Scientist: The target is PTS system transporter subunit IIA from Streptococcus: MKNDDVGIYLEQPLTDKKSALKFLYDNCNIKDHISHNFFLENLEKREKQGSIEIAEGVILPHFEHEALTRTKIIIIRPLESIKNWSSTISKVDLVIALLYKAGDSLNEIKMLMKMLAKDSVIESLKNEEIEIVNQIIRSKLCK

The starting binder is a nanobody, numbered sequentially along its chain: QVQLVESGGGLVQPGRSLRLSCAASGYTISGAIMAWYRQAPGKQRELVASIDFYGITVYADSVKGRFTISRDNGKNTVYLQMNSLKPEDTAVYYCNVRGSGYWGQGTQVTVSS

Structure prediction before any mutation:
């Protein structure tokens, strides 16, 4: 996938779920086709279908729609842990958002999910500097 | 009220097959990443296989090509097909919803001649 299809936003001053999801909406270039309310409702509905937490403090929200221009991966690390994301998720240290354009290949998402199966990768994404996080993510997804 | 119940373990000879099942209640698995872990005596619990909500699977190198994870969302159940079993596959196998504290009680698999 192209470099512009991967967004990496570290140390963001986002203090709650609402601000984090607004930030996600504003940075995935979907405003022309998808309203903010529809985006939030879709993510909330998805969260009710099963946990989006993939490791302690790490969530993987995903949004699928045909109106997306391209499949995108957006990584957000808030400056401080977001508390009480939901009744089952008490803190969020890292957001890995999948914006999947219906009909696209799953190859890059497959590579991402294989990387995220490794605890060492999760810890690096939570703690390393932007240069290292870019190297981890972009070297595999943006070849 | 979330309960994961593993079944299908047992004693088998090397080279044989077993199919494990994990039935979930109080939790809908369709949107979750489901996983099988195993733990042999005196060893740490290790990931065996996982399957996500797109159907993307991940396998430990030691089981790749022999084990297959699958899910049936209509039955709210996850499976592990274990072929060409080896003595080193002997362990308690646990079903897990990844990222959560939801674990089954485990099912024993013993591969011995």
């Amino acid at each position: 996938m192209k470099n512009d299809d991967v967004g990496i936003y570290l140390e963001q001053p986002l203090t709650d779920k609402k601000s984090a999801l607004k930030f996600l909406y504003d940075n995935c270039n979907i405003k022309d086709h998808i309203s903010h309310n529809f985006f939030l409702e879709n993510l909330e509905k998805r969260e009710k279908q099963g946990s989006i937490e993939i490791a302690e403090g790490v969530i993987l929200p995903h949004f699928e729609h045909e109106a997306l221009t391209r499949t995108k991966i957006i990584i957000i690390r808030p400056l401080e842990s977001i508390k009480n994301w939901s009744s089952t998720i008490s803190k969020v240290d890292l957001v890995i958002a999948l914006l999947y354009k219906a009909g696209d290949s799953l190859n890059e998402i497959k590579m991402l999910m294989k990387m995220l199966a490794k605890d060492s990768v999760i810890e690096s994404l939570k703690n390393e500097e932007i240069e290292i996080v870019n190297q981890i993510i972009r070297s595999k997804l943006c070849k | 009220q979330v309960q994961l119940v593993e079944s299908g373990g047992g004693l088998v000879q090397p080279g044989r097959s077993l199919r494990l099942s994990c039935a979930a209640s109080g939790y809908t698995i369709s949107g979750a990443i489901m996983a099988w872990y195993r733990q042999a005596p005196g060893k740490q619990r290790e990931l065996v296989a996982s399957i996500d909500f797109y159907g993307i699977t991940v396998y430990a190198d030691s089981v790749k090509g022999r084990f297959t994870i699958s899910r049936d969302n209509g039955k709210n159940t996850v499976y592990l097909q274990m072929n060409s079993l080896k003595p080193e596959d002997t362990a308690v196998y646990y079903c897990n919803v990844r990222g959560s504290g939801y674990w089954g009680q485990g099912t024993q698999v013993t591969v011995s001649s």

Colleague: Every structure and binding effect here is a computational prediction, not an experimental measurement.

Scientist: Before I put the binder edits Thr28 to Pro, Tyr54 to Pro and Thr57 to Met on the order sheet, do they together hurt binding?

Colleague: Yes, predicted binding suffers badly, so the starting design remains our reference. There, Tyr54 in CDR2 lies against the target's Tyr100, Leu106 and Ile109, while both threonines only graze the target. The new design has no reliable pose. Proline removes the aromatic ring and constrains the backbone, but no single edit can be blamed.

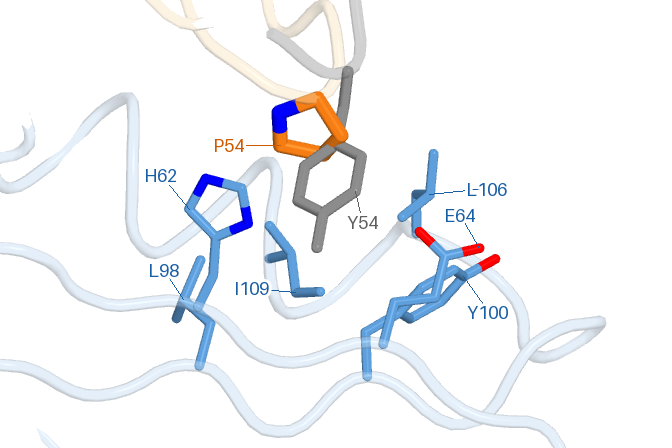
Tyr54 to Pro, overlaid on the earlier pose near target Tyr100, Leu106 and Ile109, with the old side chain gray, the new one orange and target residues blue. The close-ups each come from a single predicted structure, whose polar contacts are dashed; the text goes by what most predictions agree on, which may be fewer bonds.

Scientist: If the binder carried Gly99 to Ser, would binding get stronger?

Colleague: No, it is predicted to weaken. Gly99 in CDR3 only brushes the target's Glu53, Ile54 and Ala55, and with serine the binder can't be placed with confidence. Such light contacts don't explain the loss.

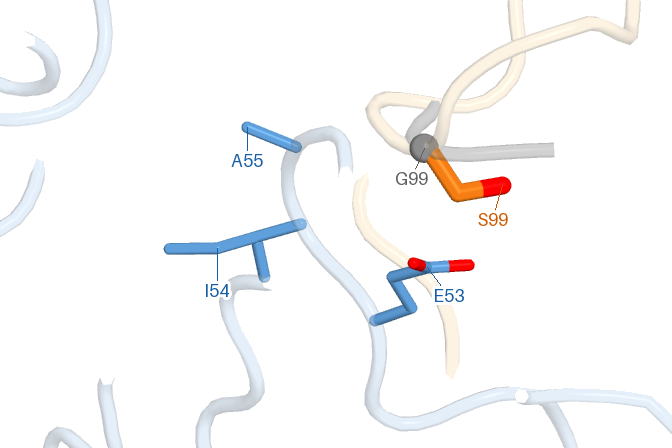
Gly99 to Ser beside target Glu53, Ile54 and Ala55.

Scientist: True or false: compared with the reference, Phe53 to Asp changes binding very little.

Colleague: False; predicted binding deteriorates sharply. Phe53 in CDR2 rests against the target's His62, and the aspartate design has no dependable pose. A short, charged side chain probably can't replace that broad nonpolar ring, and would be costly to bury.

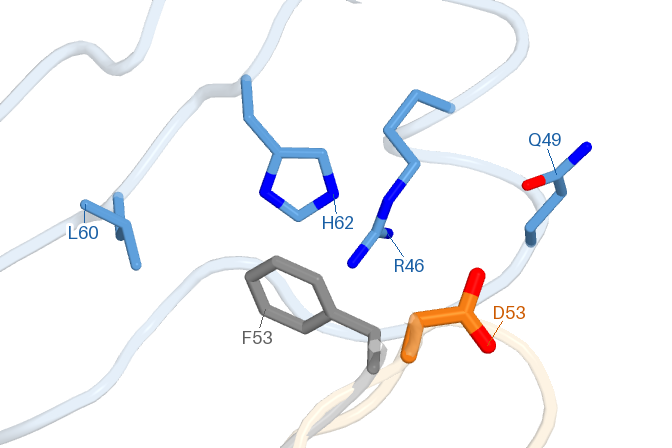
Phe53 to Asp near target Leu60 and His62.

Scientist: Gly31 to His: good idea or bad idea for binding?

Colleague: Neither, really. Predicted binding holds steady, and we keep glycine. The backbone of this CDR1 residue hydrogen-bonds to the target's Arg46 and Gln49. Histidine keeps the Arg46 bond, trades the backbone pairing with Gln49 for a different hydrogen bond, and leans on both residues. Binder Asp52 also picks up target Met113. Extra contacts don't necessarily bring a gain.

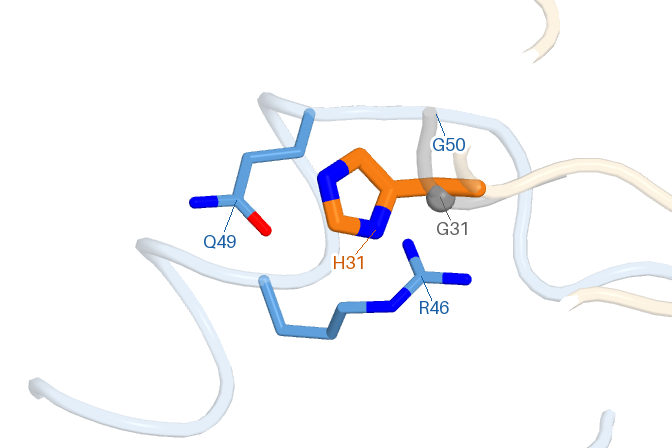
Gly31 to His beside target Arg46 and Gln49.

Scientist: Gain, loss or no change from Ala32 to Ser?

Colleague: Essentially no change is predicted, so alanine stays. Either residue at this CDR1 position just skims the target's Gly50 and Ser51. The added hydroxyl seems to find no useful partner.

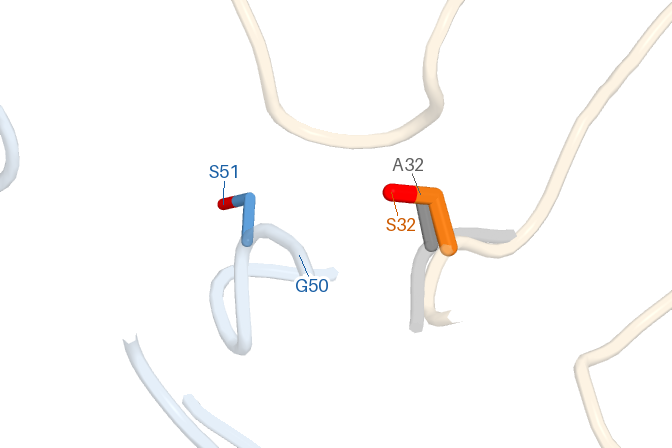
Ala32 to Ser beside target Gly50 and Ser51.

Scientist: Before I order Tyr27 to Asn, does it hurt binding?

Colleague: No, it is predicted to help, and this design becomes the reference. Tyr27 in CDR1 hydrogen-bonds to the backbone of target Ser51. Asparagine gives that up and only grazes target Lys48, but neighboring binder Thr28 now settles against target Gln49. Perhaps a smaller side chain lets the loop sit better, outweighing the lost bond.

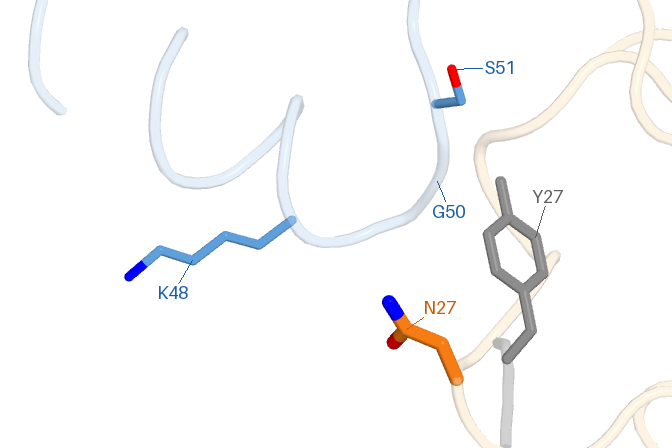
Tyr27 to Asn near target Lys48, Gly50 and Ser51.

Scientist: If the binder carried Val58 to Ile, Gly99 to Gln and Ser100 to Gly, would binding get stronger?

Colleague: Yes, it is predicted to strengthen, and all three enter the reference. Val58 in CDR2 touches the target's Lys114; the larger isoleucine reaches Met113 too. In CDR3, Gln99 lies against target Ser51 and Ile52. Ser100 has no lasting contact, whereas Gly100 forms a backbone-to-backbone hydrogen bond with target Glu53, perhaps helped by glycine's flexibility.

Elsewhere, binder Phe53 gains target Met113, and binder Ile56 gains target Leu106. In CDR1, Asn27 takes over from Thr28 against target Gln49, while Ser30 and Gly31 lose their backbone bonds to it. The credit belongs to the edits as a group.

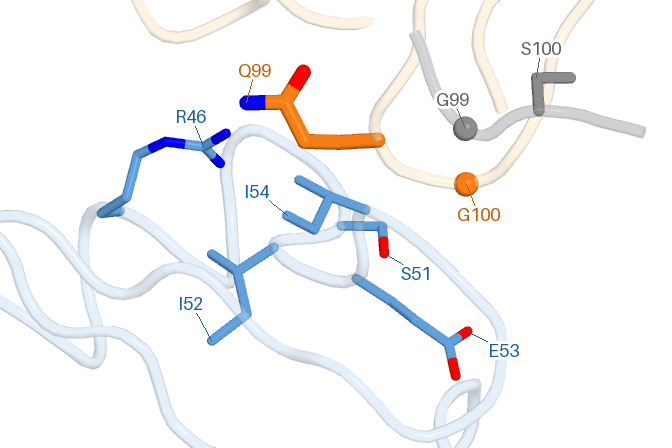
Gly99 to Gln and Ser100 to Gly near target Ser51, Ile52 and Glu53, with the old binder overlaid on the new pose.

Scientist: True or false: Asn27 to Tyr, Tyr54 to Leu and Gly100 to Leu together change binding very little.

Colleague: False; predicted binding falls steeply, with no trustworthy pose. The edits undo the earlier gain at binder position 27, remove the ring lying on target Tyr100, Leu106 and Ile109, and add bulk where the binder's backbone meets target Glu53. Any of these could contribute.

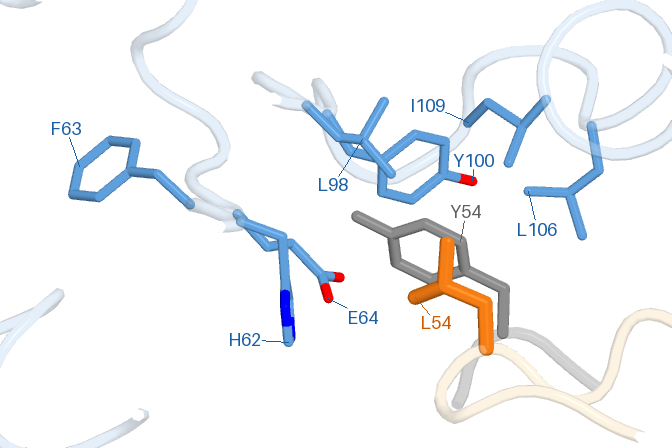
Tyr54 to Leu near target Tyr100, Leu106 and Ile109.

Scientist: Is Gln99 to Trp a good idea or a bad one?

Colleague: Bad idea; predicted binding drops a long way. Gln99 fits alongside the target's Ser51 and Ile52, and with tryptophan no convincing pose emerges. Its rigid double ring may be too bulky for a place that accepts a slender, flexible side chain.

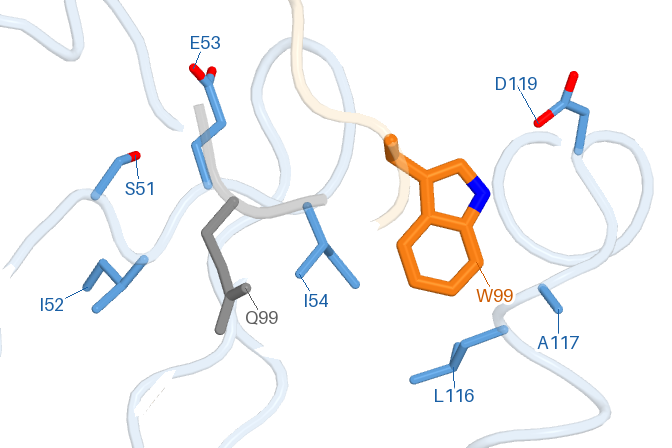
Gln99 to Trp, overlaid on the earlier pose near target Ser51, Ile52 and Glu53.

Scientist: Gain, loss or no change from Gly31 to Thr, Tyr54 to Trp and Ile58 to Tyr together?

Colleague: A large predicted loss. Thr31 keeps the backbone bond to target Arg46, adds further hydrogen bonding to it, and nestles against it and His62. Trp54 keeps tyrosine's contacts, adds target Leu98 and hydrogen-bonds to target Glu64. But Tyr58 loses isoleucine's hold on target Met113 and Lys114, and binder Phe53 loses target Leu98 and Met113. The lost nonpolar packing may outweigh the new bonds, though we can't single out an edit.

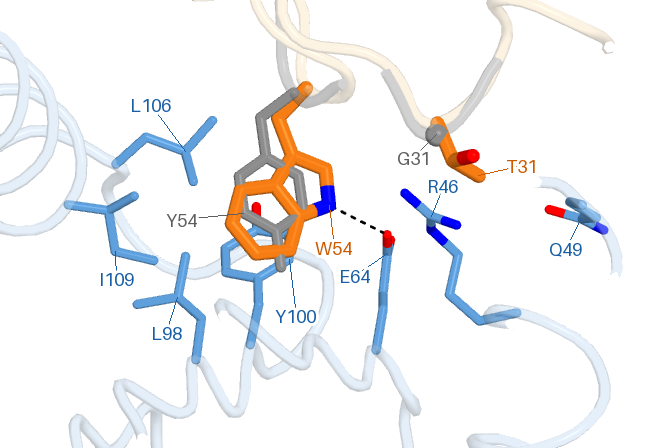
Tyr54 to Trp and Gly31 to Thr near target Arg46, Glu64, Leu98 and Tyr100.

Scientist: Before I order Thr28 to Ser, Thr57 to Asp and Arg98 to Ile as a set, do they hurt binding?

Colleague: Yes, predicted binding suffers heavily, and the pose becomes uncertain. Thr28 and Thr57 only brush target Gln49 and Lys110, respectively. Arg98 in CDR3, though, lies against target Ile54 and hydrogen-bonds to the backbones of target Ile54 and Leu116. Isoleucine's side chain can't make those bonds, so that edit is a suspect, although it isn't isolated here.

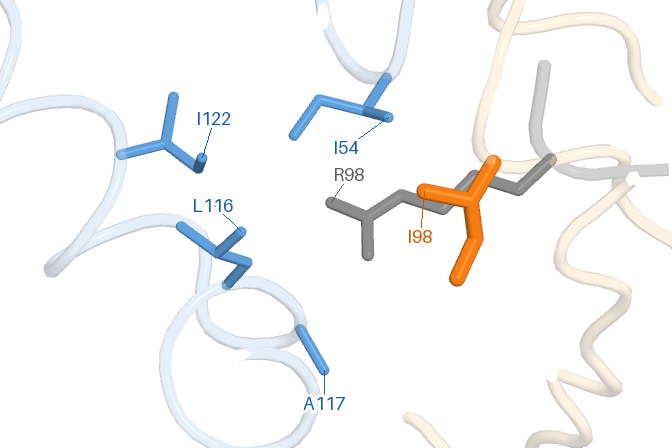
Arg98 to Ile near target Ile54 and Leu116.

Scientist: With only Arg98 to Phe, would binding get stronger?

Colleague: No, it is predicted to weaken greatly. The ring sits against target Ile54, Leu116 and Ala117, but arginine's hydrogen bonds are gone. CDR1 gains backbone bonds with target Gln49, while binder Asn27, Phe53 and Gln99 lose target Gln49, Met113 and Ser51, respectively. This pocket looks greasy, yet its backbone carbonyls apparently need a hydrogen-bond donor.

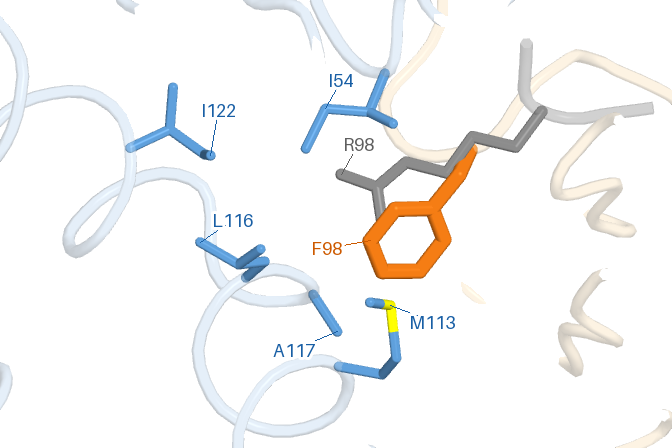
Arg98 to Phe near target Ile54, Leu116 and Ala117.

Scientist: True or false: Phe53 to Ser changes binding very little.

Colleague: False; predicted binding deteriorates severely. In the reference, Phe53 sits among the target's Leu60, His62, Leu98 and Met113, and serine leaves no credible pose. Since neutral serine fares poorly just as aspartate does, the missing ring seems a likelier cause than charge alone.

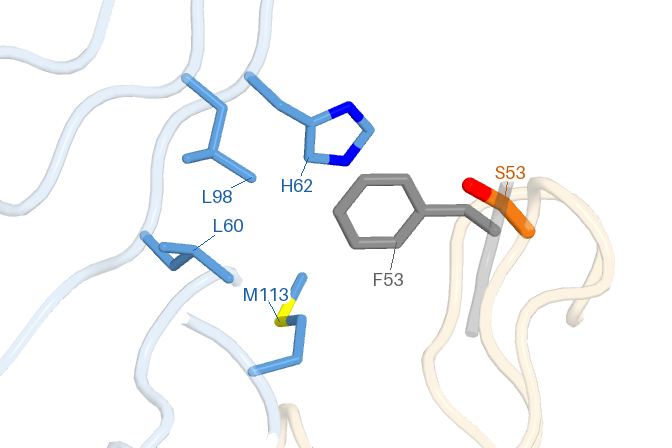
Phe53 to Ser, overlaid on the earlier pose among target Leu60, His62, Leu98 and Met113.

Scientist: And Arg98 to Leu: good idea or bad?

Colleague: Bad idea; predicted binding drops sharply, and the binder's placement is unresolved. Like phenylalanine, leucine offers nonpolar surface for target Ile54 but no side-chain donor for the Ile54 and Leu116 backbones. That strengthens the case for arginine's hydrogen bonds.

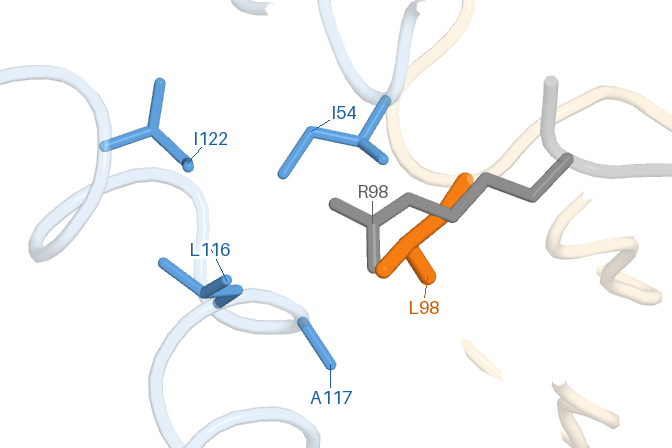
Arg98 to Leu near target Ile54 and Leu116.

Scientist: Gain, loss or no change from Ile58 to Leu?

Colleague: No real change is predicted, so isoleucine stays. Both lie against the target's Met113 and Lys114. This helix surface seems to accept either branching pattern in a nonpolar side chain of that size.

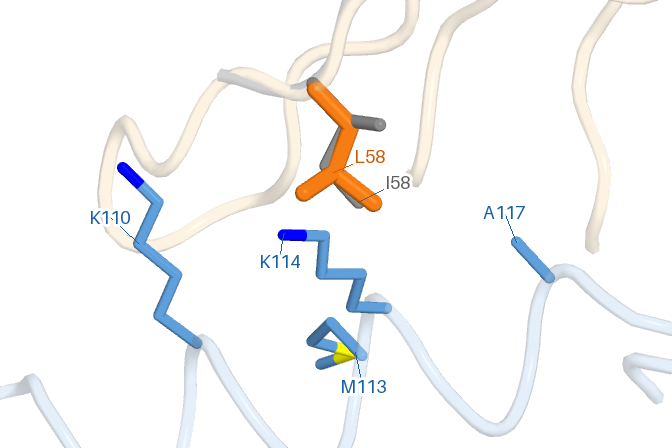
Ile58 to Leu beside target Met113 and Lys114.

Scientist: Before Ile58 to Lys goes on the order sheet, does it hurt binding?

Colleague: Yes, predicted binding suffers greatly, with no reliable pose. Lysine would replace a compact nonpolar contact at target Met113 and bring a positive charge close to target Lys114. Poorer packing and repulsion are both plausible.

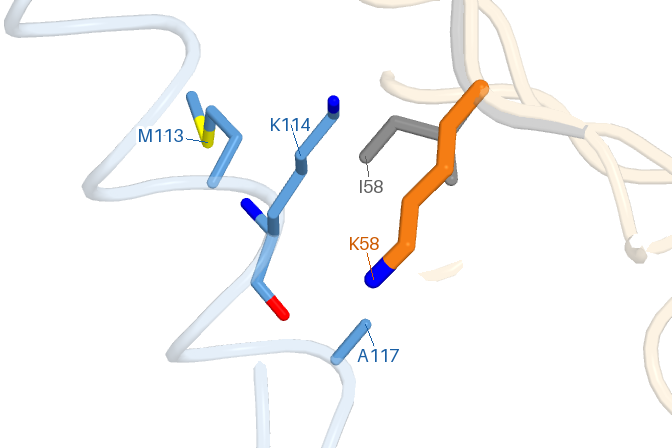
Ile58 to Lys, overlaid on the earlier pose beside target Met113 and Lys114.

Scientist: If the binder carried Ser30 to Pro, would binding get stronger?

Colleague: No, it is predicted to be far weaker, and no pose is convincing. Ser30 only skims target Gln49, so lost contact explains little. Proline restricts the backbone and lacks an amide hydrogen, which may disturb the shape of CDR1.

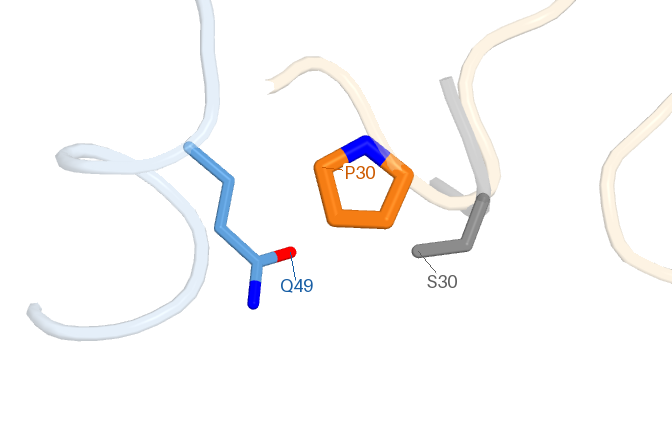
Ser30 to Pro, overlaid on the earlier pose near target Gln49.

Scientist: True or false: Asn27 to Ile changes binding very little.

Colleague: False; predicted binding improves, making this the reference. Asn27 rests against target Gln49, whereas isoleucine only grazes Gln49 and Gly50. But binder Thr28 now lies against Gln49 and pairs backbones with it, and binder Asp52 gains target Met113. As with replacing tyrosine, the benefit seems to come through how the loop sits.

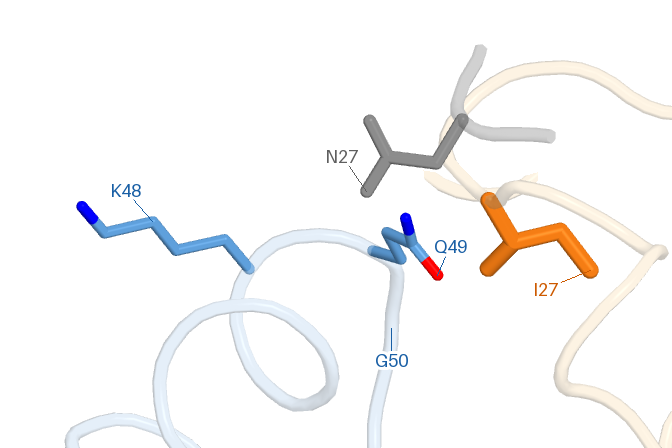
Asn27 to Ile near target Lys48, Gln49 and Gly50.

Scientist: Which design is best overall?

Colleague: That one, carrying Tyr27 to Ile, Val58 to Ile, Gly99 to Gln and Ser100 to Gly. It is predicted to bind far better than the start, with a confidently modelled interface: QVQLVESGGGLVQPGRSLRLSCAASGITISGAIMAWYRQAPGKQRELVASIDFYGITIYADSVKGRFTISRDNGKNTVYLQMNSLKPEDTAVYYCNVRQGGYWGQGTQVTVSS

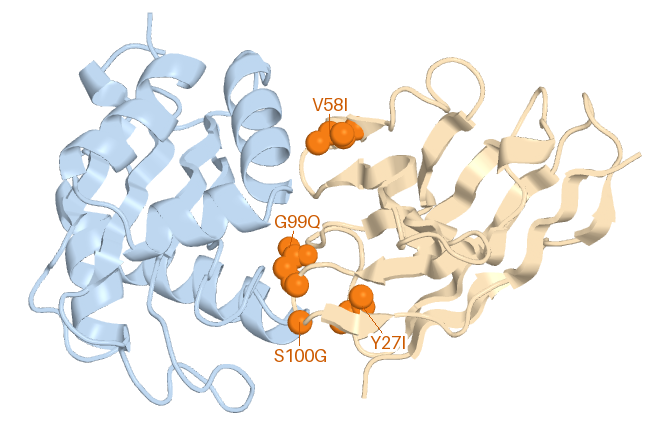
The whole final complex, with the target pale blue, the binder pale orange and side chains that differ from the start as orange spheres.

Scientist: So what does this target want from a binder?

Colleague: The predictions favor a nonpolar CDR2 face. Binder Phe53 supplies a ring among target Leu60, His62, Leu98 and Met113. Binder Tyr54 and Ile56 cover the patch around target Leu106 and Ile109, though neither is edited alone. Binder position 58 suits isoleucine or leucine against target Met113 and Lys114.

In CDR3, they favor Arg98 bonding to the backbones of target Ile54 and Leu116, with Gln99 and Gly100, supported only as part of a combined edit, along target Ser51 to Glu53. In CDR1, they favor isoleucine at 27, with the Thr28 and Gly31 backbones bonding to target Gln49 and Arg46, respectively.

On the binder, they argue against small polar residues at 53, nonpolar replacements for Arg98, lysine at 58, serine or tryptophan at 99, and proline at 30. Added contacts appear to be worth little if they cost the packing around target Met113 or the arginine's hydrogen bonds.